# Antibody Fv variants against a *Galactobacillus timonensis* metal-dependent transcriptional regulator

Target sequence: MTNTDIEKITAGEKKYLRAIVSLDANGRGIRCVALARLLQVRRSSVCVMVRRLAAAGFVEMERYGIVYLTAAGKEAARQIEEA

Starting Fv: VH: QVQLQQSGPGLVKPSGTLSLTCAVSGASITRSDYLSWVRQSPGRGLEWIGGIYVSGVAQYSPSLKSRVTMSVDQPKNQFSLHLTSVTAADTAVYYCARQEYYLDYWGQGTLVTVSS VL: DIQLTQSPSSLSVSVGDRVTITCRASQAIDDDLAWYQQKPGKAPKLLLYAVDNLQSGVPSRFSGSGSGTDFTLTISSLQPEDFATYYCQHDSLIMFFGGGTKVEIK

Backbone model:
């Protein structure tokens, strides 16, 4: 992933990537409800944003509302923290 | 082995404040932990009171929201519940719980009686 | 606001019986349903999460099924240590518990 790709990430998407990194300390994935709680938003808003991040290749979605960062998602989150 | 140990008074006067503390041993409270309080009264089953992250971000049951606060003392590895303006309806066994995924670590329970 | 209705509220059974407990949600949920066991004087203990996943250390005689609004906990052959109250739970921003099902010795 390049620095140019990071510049295309919206402020909302960055906020979600940071939150996923914060919650997923063990790499097992996180529940969407954990995102809703931490970010204090509705679960429906989380679903919309997670689908966008998945379409952008930053996350993968599993059954039961589990969300994982991809390698690209981890790299994007790391670069966002450094900016 | 992770353990949750509760402390706090078991008798509270009406209109007073119920205050309970949960101490976690065997693991540190981290930013990923959601720390909850649940209560159970005779015949009423389990009722979630609220939950909190170390960051201070919290959710409270709508029916209790005006009277409840929670806090985390990360250096002491503890979290606390405060419920104000109590009545006899608040008499219950109070449990603390720790959730990484689901409520998989629970305290021993504290019976709190609200009595005039 | 989601309500979880468990049935039956209690049942009287013998060791070796197959036990089936149901939990019905007032609206469809995304299979975010857990089951807890509680013995008198003890805290609840997680049995199953995400409908059908056994928590570590839970015997294989426990199983879960369901989707949408209807969910089931099954004990294939009841053991003496299984006499307890069972709760379903849906985990959203607000946690919702069922009313419980007490499993008693006949």
């Amino acid at each position: 992933m390049t620095n140019t790709d990071i510049e295309k990430i919206t402020a909302g998407e960055k906020k979600y990537l940071r939150a996923i990194v914060s919650l997923d300390a063990n790499g097992r994935g996180i529940r969407c409800v954990a995102l809703a709680r931490l970010l204090q938003v509705r679960r429906s808003s989380v679903c919309v944003m997670v689908r966008r991040l998945a379409a952008a290749g930053f996350v993968e979605m599993e059954r039961y509302g589990i969300v994982y960062l991809t390698a690209a998602g981890k790299e994007a989150a790391r670069q966002i923290e450094e900016a | 082995q992770v353990q949750l140990q509760q402390s706090g008074p078991g008798l509270v006067k009406p209109s007073g404040t119920l205050s309970l503390t949960c101490a976690v041993s065997g693991a540190s409270i981290t930013r990923s932990d959601y720390l909850s309080w649940v209560r159970q009264s005779p015949g009423r089953g389990l009722e979630w009171i609220g939950g909190i992250y170390v960051s201070g971000v919290a959710q409270y049951s709508p029916s209790l929201k005006s009277r409840v606060t929670m806090s985390v003392d990360q250096p002491k590895n503890q979290f606390s519940l405060h419920l104000t303006s109590v009545t006899a309806a608040d008499t219950a066994v109070y449990y603390c719980a720790r959730q990484e995924y689901y409520l998989d670590y629970w305290g021993q329970g504290t019976l709190v009686t609200v009595s005039s | 606001d989601i309500q979880l209705t468990q049935s039956p509220s209690s049942l009287s059974v013998s060791v070796g019986d197959r036990v089936t407990i149901t939990c019905r949600a007032s609206q469809a949920i995304d299979d975010d349903l857990a089951w807890y066991q509680q013995k008198p004087g003890k805290a609840p203990k997680l049995l199953l999460y995400a409908v059908d996943n056994l928590q570590s250390g839970v015997p294989s005689r426990f199983s879960g099924s369901g989707s949408g609004t209807d969910f089931t906990l099954t004990i294939s052959s009841l053991q003496p240590e299984d006499f307890a109250t069972y709760y379903c739970q849906h985990d959203s921003l607000i946690m919702f518990f069922g009313g419980g099902t007490k499993v008693e010795i006949k």

The target is a metal-dependent transcriptional regulator from *Galactobacillus timonensis*, possibly a single domain of it. All structures here are generated by a model, and binding effects are predicted from those interfaces rather than measured. Numbering is sequential along each chain, and binder residues are marked VH or VL.

The site combines helices carrying target Leu23, Ala36, Arg37, Leu38 and Arg43 with loops carrying Arg28, Gly29, Arg31, Gln40 and Tyr64. At the start, VL aspartates face target Arg31, Arg37 and Arg43, while VH tyrosines lie against Leu23, Arg31, Arg37 and Leu38. Each variant is built on and compared with the working design, the best one so far.

## 1. VL p.Asp32Tyr and VL p.Asp91Tyr

With VL p.Asp32Tyr in CDR-L1 and VL p.Asp91Tyr in CDR-L3, the variant ranks far worse. VL Asp32 forms salt bridges with target Arg31 and Arg43, and VL Asp91 with Arg31 and Arg37. The tyrosine variant cannot be placed confidently on the target. Lost charge or added bulk could be responsible, at either position. The starting Fv remains the working design.

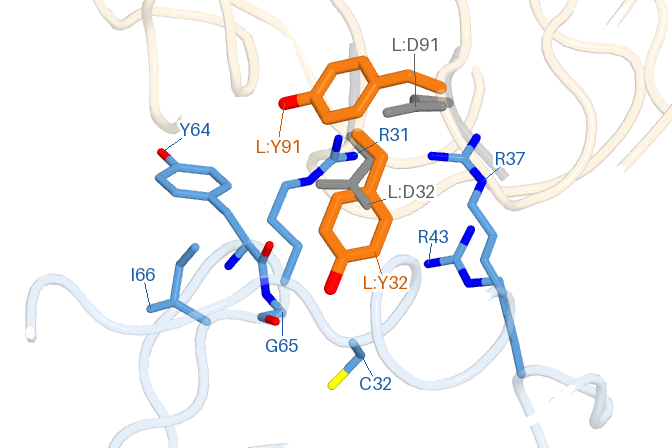
VL p.Asp32Tyr and p.Asp91Tyr overlaid on the earlier pose near target Arg31, Arg37 and Arg43, with old side chains gray, new ones orange and target residues blue. In every panel, a dashed line is a polar contact in that particular model; the text counts only contacts that most of the models share.

## 2. VH p.Glu100Tyr and VL p.Leu93Val

The modelled interface improves with VH p.Glu100Tyr in CDR-H3 and VL p.Leu93Val in CDR-L3. VH Glu100 only grazes target Asn26 and Arg28, whereas tyrosine hydrogen-bonds to Asp24 and packs against Arg28. VL Leu93 rests on target Ala36; the shorter valine makes a backbone hydrogen bond to Arg37. Elsewhere, VH Ser32 trades packing on target Leu23 for a bond to its backbone, and VL Asp52 loses its bond to target Tyr64. Either substitution could account for the gain, and both are carried forward.

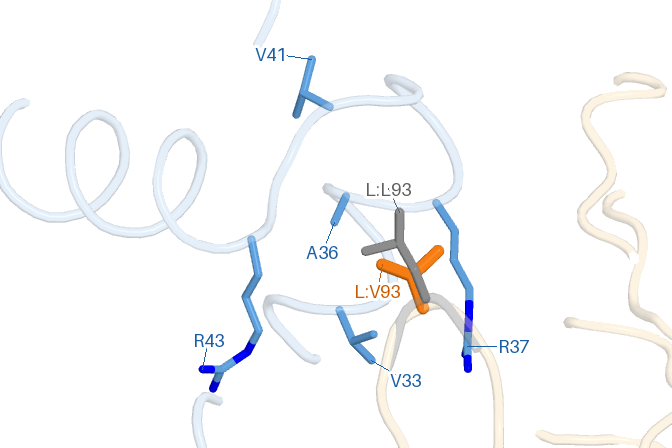
VL p.Leu93Val beside target Val33, Ala36 and Arg37.

## 3. VL p.Asp30Asn

VL p.Asp30Asn, in CDR-L1, leaves predicted affinity about the same. The aspartate's salt bridge with target Arg43 disappears, and the neutral asparagine finds no lasting contact. The bridge may be redundant, since VL Asp32 also pairs with that arginine. The working design keeps the aspartate.

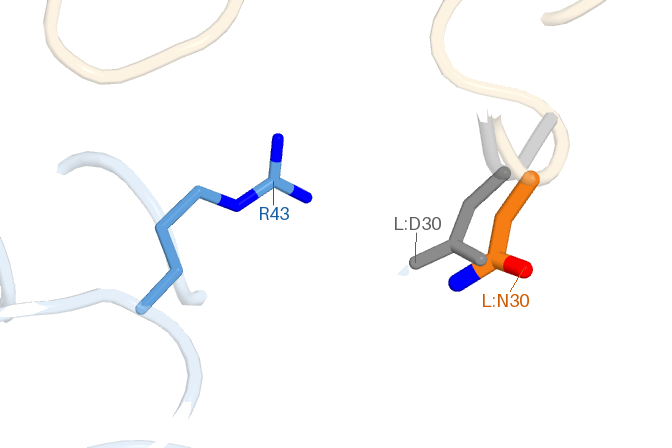
VL p.Asp30Asn next to target Arg43.

## 4. VH p.Tyr100Ile

The VH p.Tyr100Ile variant ranks level with the working design. Isoleucine gives up the hydrogen bond to target Asp24 and the packing on Arg28, while VH Tyr53 gains a bond to the backbone of target Ala34. The lost contacts seem either modest in value or compensated. Tyrosine stays.

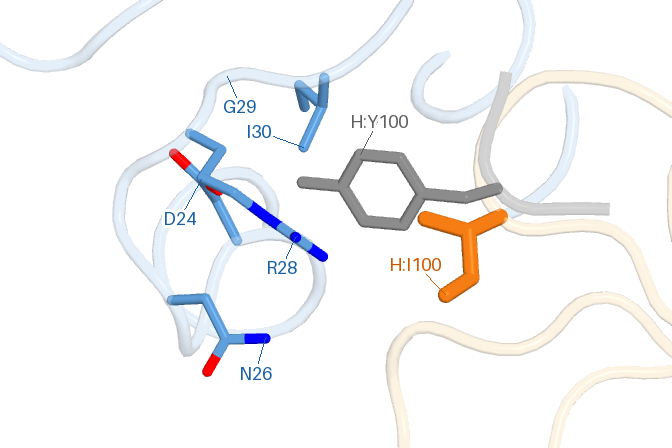
VH p.Tyr100Ile near target Asp24, Arg28 and Gly29.

## 5. VH p.Ser32Gly

With VH p.Ser32Gly in CDR-H1, the Fv is predicted to bind more tightly. Serine hydrogen-bonds to the backbone of target Leu23, which glycine hardly reaches, so the contacts do not explain the gain. Extra room or backbone freedom may help the loop settle. Glycine enters the working design.

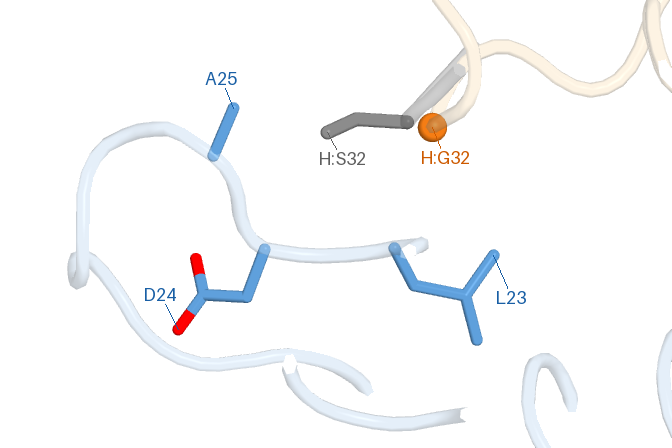
VH p.Ser32Gly beside target Leu23, Asp24 and Ala25.

## 6. VL p.Ser92Asp

Predicted affinity increases with VL p.Ser92Asp in CDR-L3. The backbone hydrogen bond to target Arg37 persists, and the new side chain packs against Arg43 and forms a salt bridge with it. VH Tyr100 also gains a bond to the backbone of target Gly29. A carboxylate plausibly suits this positively charged patch better than a neutral hydroxyl, and it is retained.

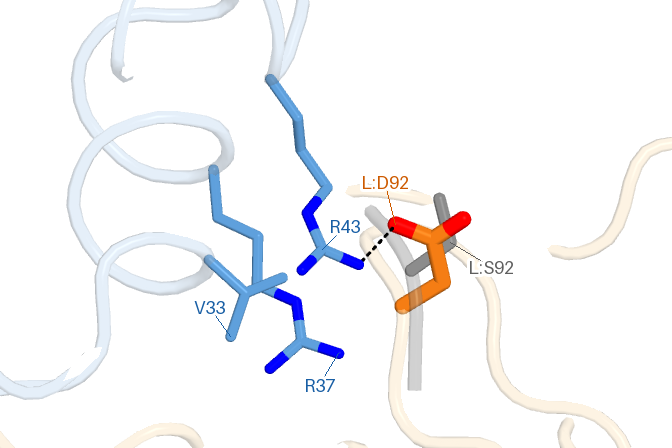
VL p.Ser92Asp with target Val33, Arg37 and Arg43.

## 7. VL p.Asp31Arg

VL p.Asp31Arg, in CDR-L1, makes no appreciable difference to the ranking. Aspartate packs against target Tyr64, and arginine only brushes it. As even a charge reversal is tolerated, this position probably contributes little. The substitution is not adopted.

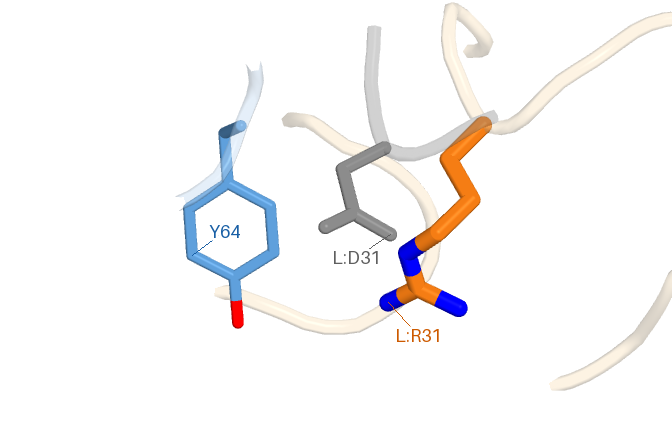
VL p.Asp31Arg near target Tyr64.

## 8. VH p.Tyr34Glu and VL p.Asp31Leu

Combining VH p.Tyr34Glu in CDR-H1 with VL p.Asp31Leu gives what is expected to be a much weaker binder. VL Leu31 packs on target Tyr64 as aspartate does. VH Glu34 keeps the tyrosine's contact with target Arg37 and adds a salt bridge, but VH Tyr53 and VH Gln59 lose hold of that arginine. New contacts, from VH Ala58 to target Gln40 and from VL Asp91 to target Val33, do not make up the loss.

Given the tolerance at VL 31, the missing ring is the likelier cause, though it is not isolated here. Neither substitution is kept.

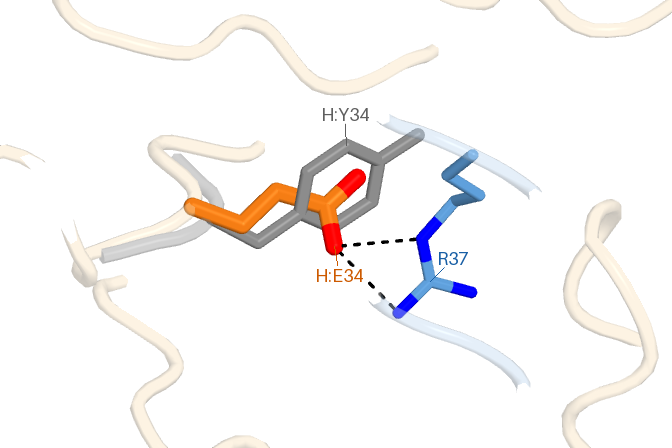
VH p.Tyr34Glu against target Arg37.

## 9. VL p.Asp32Tyr

On its own, VL p.Asp32Tyr ranks about the same as the working design. Salt bridges to target Arg31 and Arg43 give way to packing on Arg43. This points to VL p.Asp91Tyr, or the pairing, as the problem in variant 1, although the background has since changed and VL Asp92 may now cushion the loss. VL Asp32 remains.

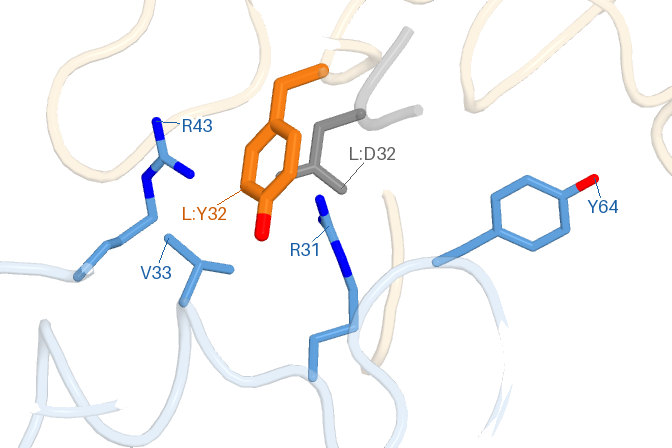
VL p.Asp32Tyr among target Arg31, Arg43 and Tyr64.

## 10. VL p.Asp92Arg

The VL p.Asp92Arg variant is predicted to bind more weakly. The backbone bond to target Arg37 survives, but the salt bridge and packing with Arg43 are replaced by positive charges close together. VL Asp52 regains its bond to target Tyr64. Taken with variant 6, the result suggests that charge matters here, and aspartate stays.

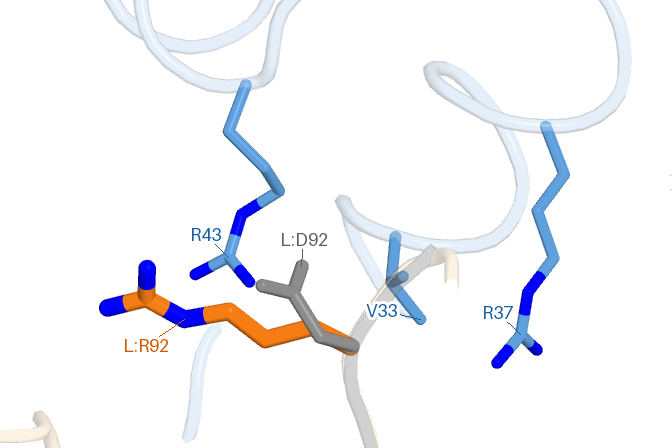
VL p.Asp92Arg with target Val33, Arg37 and Arg43.

## 11. VL p.Val93Gly

The modelled interface deteriorates sharply with VL p.Val93Gly. In the working design, valine packs on target Arg37 and Arg43 and bonds to Arg37 through its backbone; glycine merely skims Val33 and Arg37. Neighbouring VL Asp92 also loses its bond to target Arg37 and its packing on Arg43. VH Tyr53 gains a bond to target Arg37 and VL Asp91 packs on target Val33, without rescuing the variant. The branched valine probably both fills space and steadies CDR-L3, and it is kept.

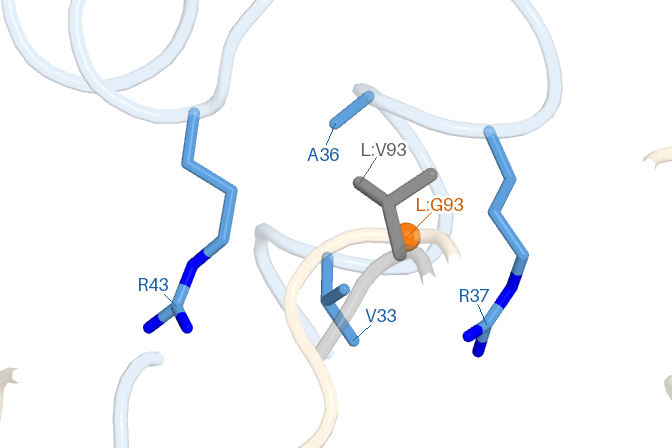
VL p.Val93Gly beside target Val33, Ala36, Arg37 and Arg43.

## 12. VL p.Asp31Tyr

Predicted affinity is essentially unchanged by VL p.Asp31Tyr. Tyrosine preserves the packing on target Tyr64 and extends to Gly65, hydrogen-bonding to its backbone. Added contact at this position apparently matters as little as lost contact did in variant 7. The working design stands.

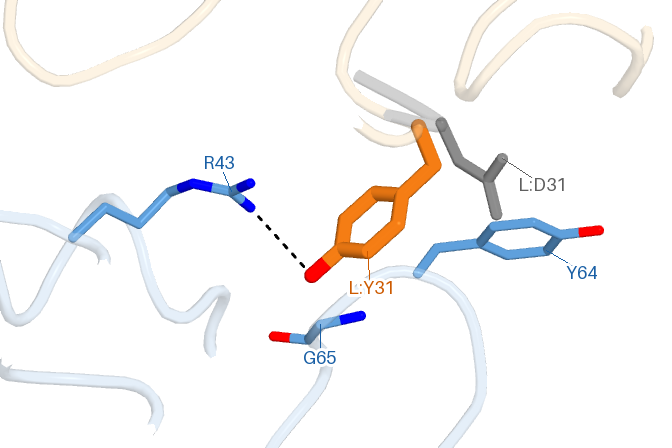
VL p.Asp31Tyr near target Tyr64 and Gly65.

## 13. VH p.Tyr34Thr

VH p.Tyr34Thr ranks far worse. The tyrosine packs on target Arg37, and with threonine the model finds no reliable binding pose. This single substitution strengthens the inference from variant 8: Arg37 seems to need a broad ring to lie against, which neither a short polar side chain nor a carboxylate supplies. VH Tyr34 is retained.

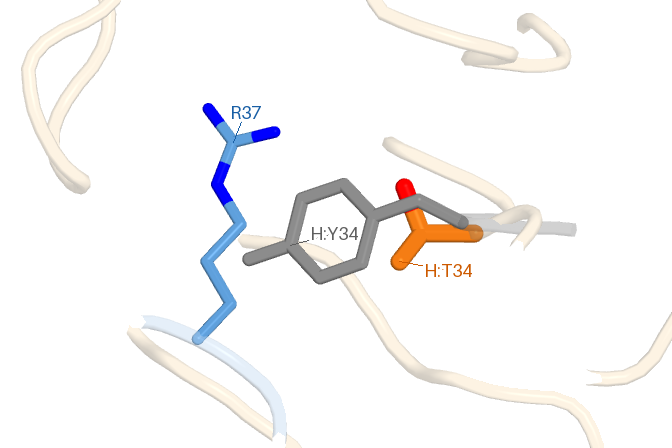
VH p.Tyr34Thr overlaid on the earlier pose beside target Arg37.

## 14. VH p.Tyr100Thr and VL p.Asp92Thr

With VH p.Tyr100Thr and VL p.Asp92Thr together, predicted affinity decreases greatly. VH Thr100 loses the bonds to target Asp24 and Gly29. VL Thr92 loses the Arg37 bond and Arg43 salt bridge, staying only loosely near target Val33 and Arg43. VL Asp32 also parts from target Arg43, and VH Tyr101 from target Ile66, although bonds to target Ala34 and Tyr64 appear.

Variants 4 and 10 make VL 92 the stronger suspect, but the effects cannot be separated. Both substitutions are dropped.

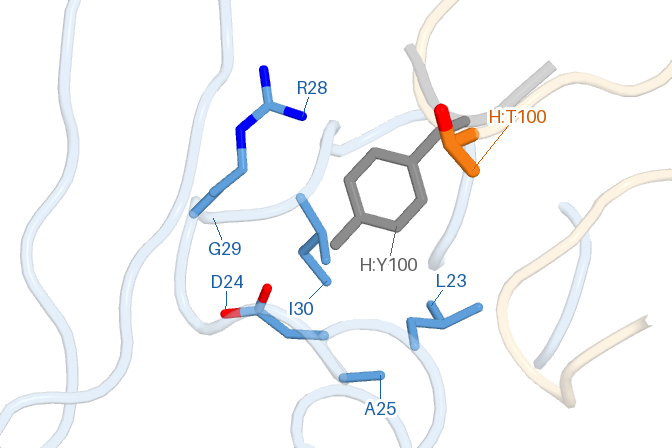
VH p.Tyr100Thr near target Asp24, Arg28 and Gly29.

## 15. VH p.Gln59Asn and VH p.Tyr102Trp

The variant carrying VH p.Gln59Asn in CDR-H2 and VH p.Tyr102Trp in CDR-H3 is expected to be a stronger binder. The shorter asparagine keeps the hydrogen bond to the backbone of target Arg37, trading packing there for a bond to Gln40. Tryptophan keeps the packing on target Arg31, and its larger ring also reaches Tyr64. In addition, VH Arg31 engages target Val21 and Ala25, and the VH Ala58 backbone bonds to target Gln40. The wider footprint may explain the gain, which belongs to the pair. Both join the working design.

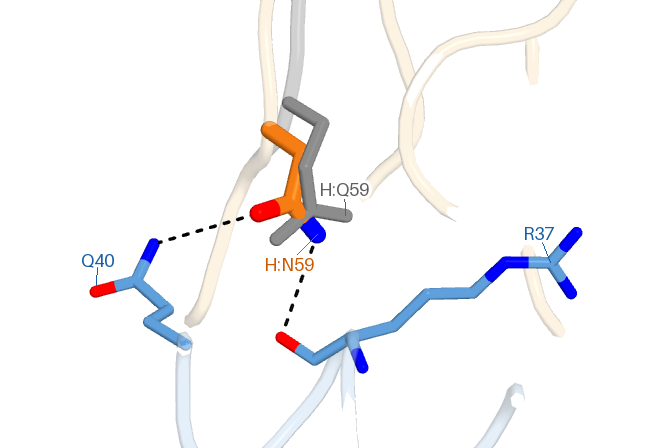
VH p.Gln59Asn with target Arg37 and Gln40.

## 16. VH p.Gly32Leu

Predicted affinity decreases with VH p.Gly32Leu. Leucine packs on target Leu23 and Ile30, where glycine makes almost no contact. However, VH Arg31 loses target Val21 and Ala25, and VH Tyr100 loses its bond to target Asp24. The bulk probably displaces its neighbours, consistent with glycine also outranking serine. Glycine stays.

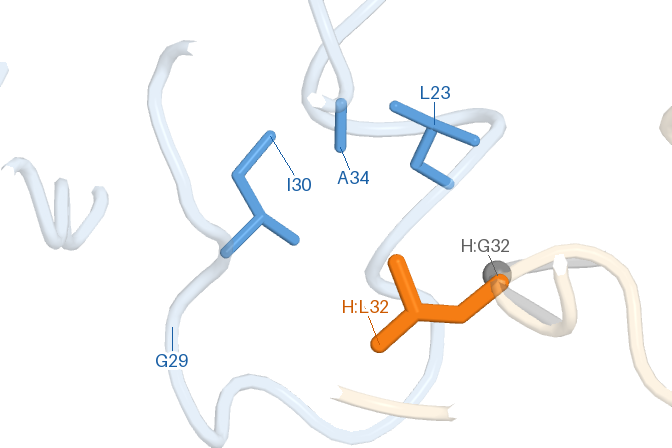
VH p.Gly32Leu among target Leu23, Ile30 and Ala34.

## 17. VH p.Tyr100Glu and VL p.Val93Leu

Restoring the starting residues through VH p.Tyr100Glu and VL p.Val93Leu ranks worse. Glutamate loses the bonds to target Asp24 and Gly29 and only grazes Asn26. Leucine packs on target Arg37 but, unlike valine in this design, misses Ala36. Other contacts form with target Arg37 and Arg43, but the VL Asp92 salt bridge, the VH Asn59 bond to target Gln40 and VH Tyr101 packing on target Ile30 are lost. This agrees with variant 2, again without separating the positions. The reversions are discarded.

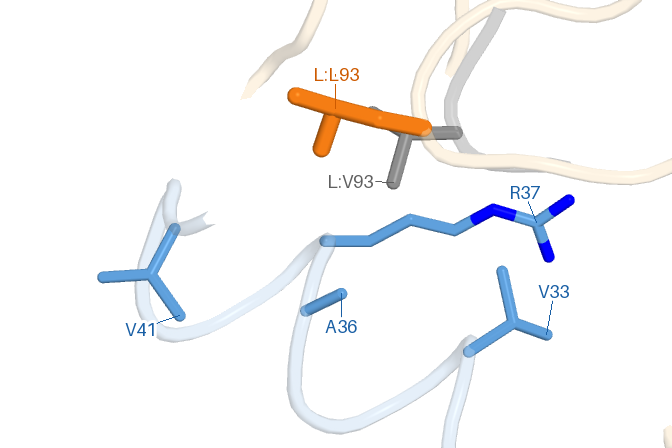
VL p.Val93Leu beside target Val33, Ala36 and Arg37.

## 18. VH p.Tyr53Phe and VL p.Asp92Ile

With VH p.Tyr53Phe in CDR-H2 and VL p.Asp92Ile, the Fv is predicted to bind far more weakly. VH Tyr53 packs on target Leu23, Ala34, Arg37 and Leu38 and bonds to the Ala34 backbone, while VL Asp92 holds target Arg37 and Arg43. Neither replacement keeps a stable contact. The pose shifts, and bonds to target Val21 and Gln40 are lost. Removing the hydroxyl, the carboxylate or both could be the cause. The working design is unchanged.

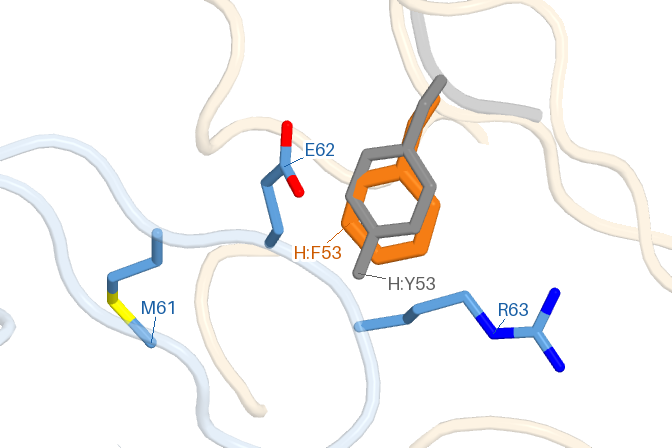
VH p.Tyr53Phe near target Met61, Glu62 and Arg63, with the old binder overlaid on the new pose.

## The resulting design

Variant 15 is the best overall. It ranks far better than the starting Fv and has a confidently modelled interface. It carries VH p.Ser32Gly, p.Gln59Asn, p.Glu100Tyr and p.Tyr102Trp, with VL p.Ser92Asp and p.Leu93Val.

Final Fv: VH: QVQLQQSGPGLVKPSGTLSLTCAVSGASITRGDYLSWVRQSPGRGLEWIGGIYVSGVANYSPSLKSRVTMSVDQPKNQFSLHLTSVTAADTAVYYCARQYYWLDYWGQGTLVTVSS VL: DIQLTQSPSSLSVSVGDRVTITCRASQAIDDDLAWYQQKPGKAPKLLLYAVDNLQSGVPSRFSGSGSGTDFTLTISSLQPEDFATYYCQHDDVIMFFGGGTKVEIK

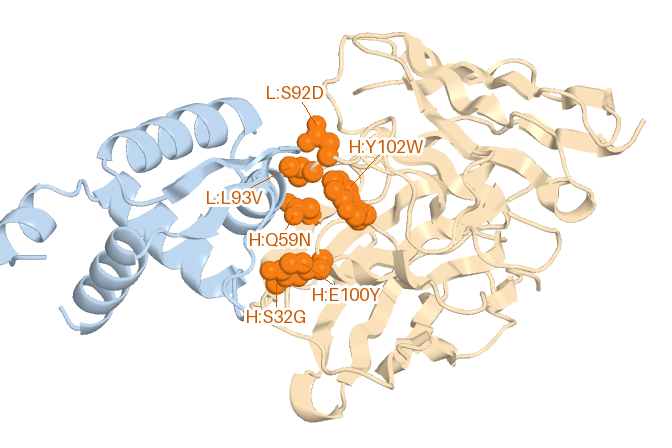
The whole final complex, with the target pale blue, the binder pale orange and side chains that differ from the start as orange spheres.

## What the predictions favor at this site

The modelled interface centres on target Arg31, Arg37 and Arg43, and the predictions favor meeting them with well-placed acids and aromatic rings. The clearest preferences are tyrosine at VH 34 against Arg37, aspartate at VL 92 against Arg43, and a compact hydrophobic side chain such as valine at VL 93. VL Asp91 and VH Tyr53 also look worth preserving, though each was replaced only alongside another residue. VH Tyr101, never varied, spans the target loop from Arg28 to Arg31.

Around that core, the predictions favor glycine at VH 32 and the pairing of VH Asn59 with VH Trp102, which reach target Gln40 and Tyr64 respectively. VH Tyr100 is favored together with VL Val93, although isoleucine at VH 100 ranks similarly. VL 30, 31 and 32 each tolerate the single substitutions tried.

The changes to avoid are removing the ring at VH 34, placing positive charge at VL 92, stripping the side chain from VL 93 and adding bulk at VH 32. An extra salt bridge or hydrophobic contact is not expected to help when it costs the neighbouring residues their hold on the target.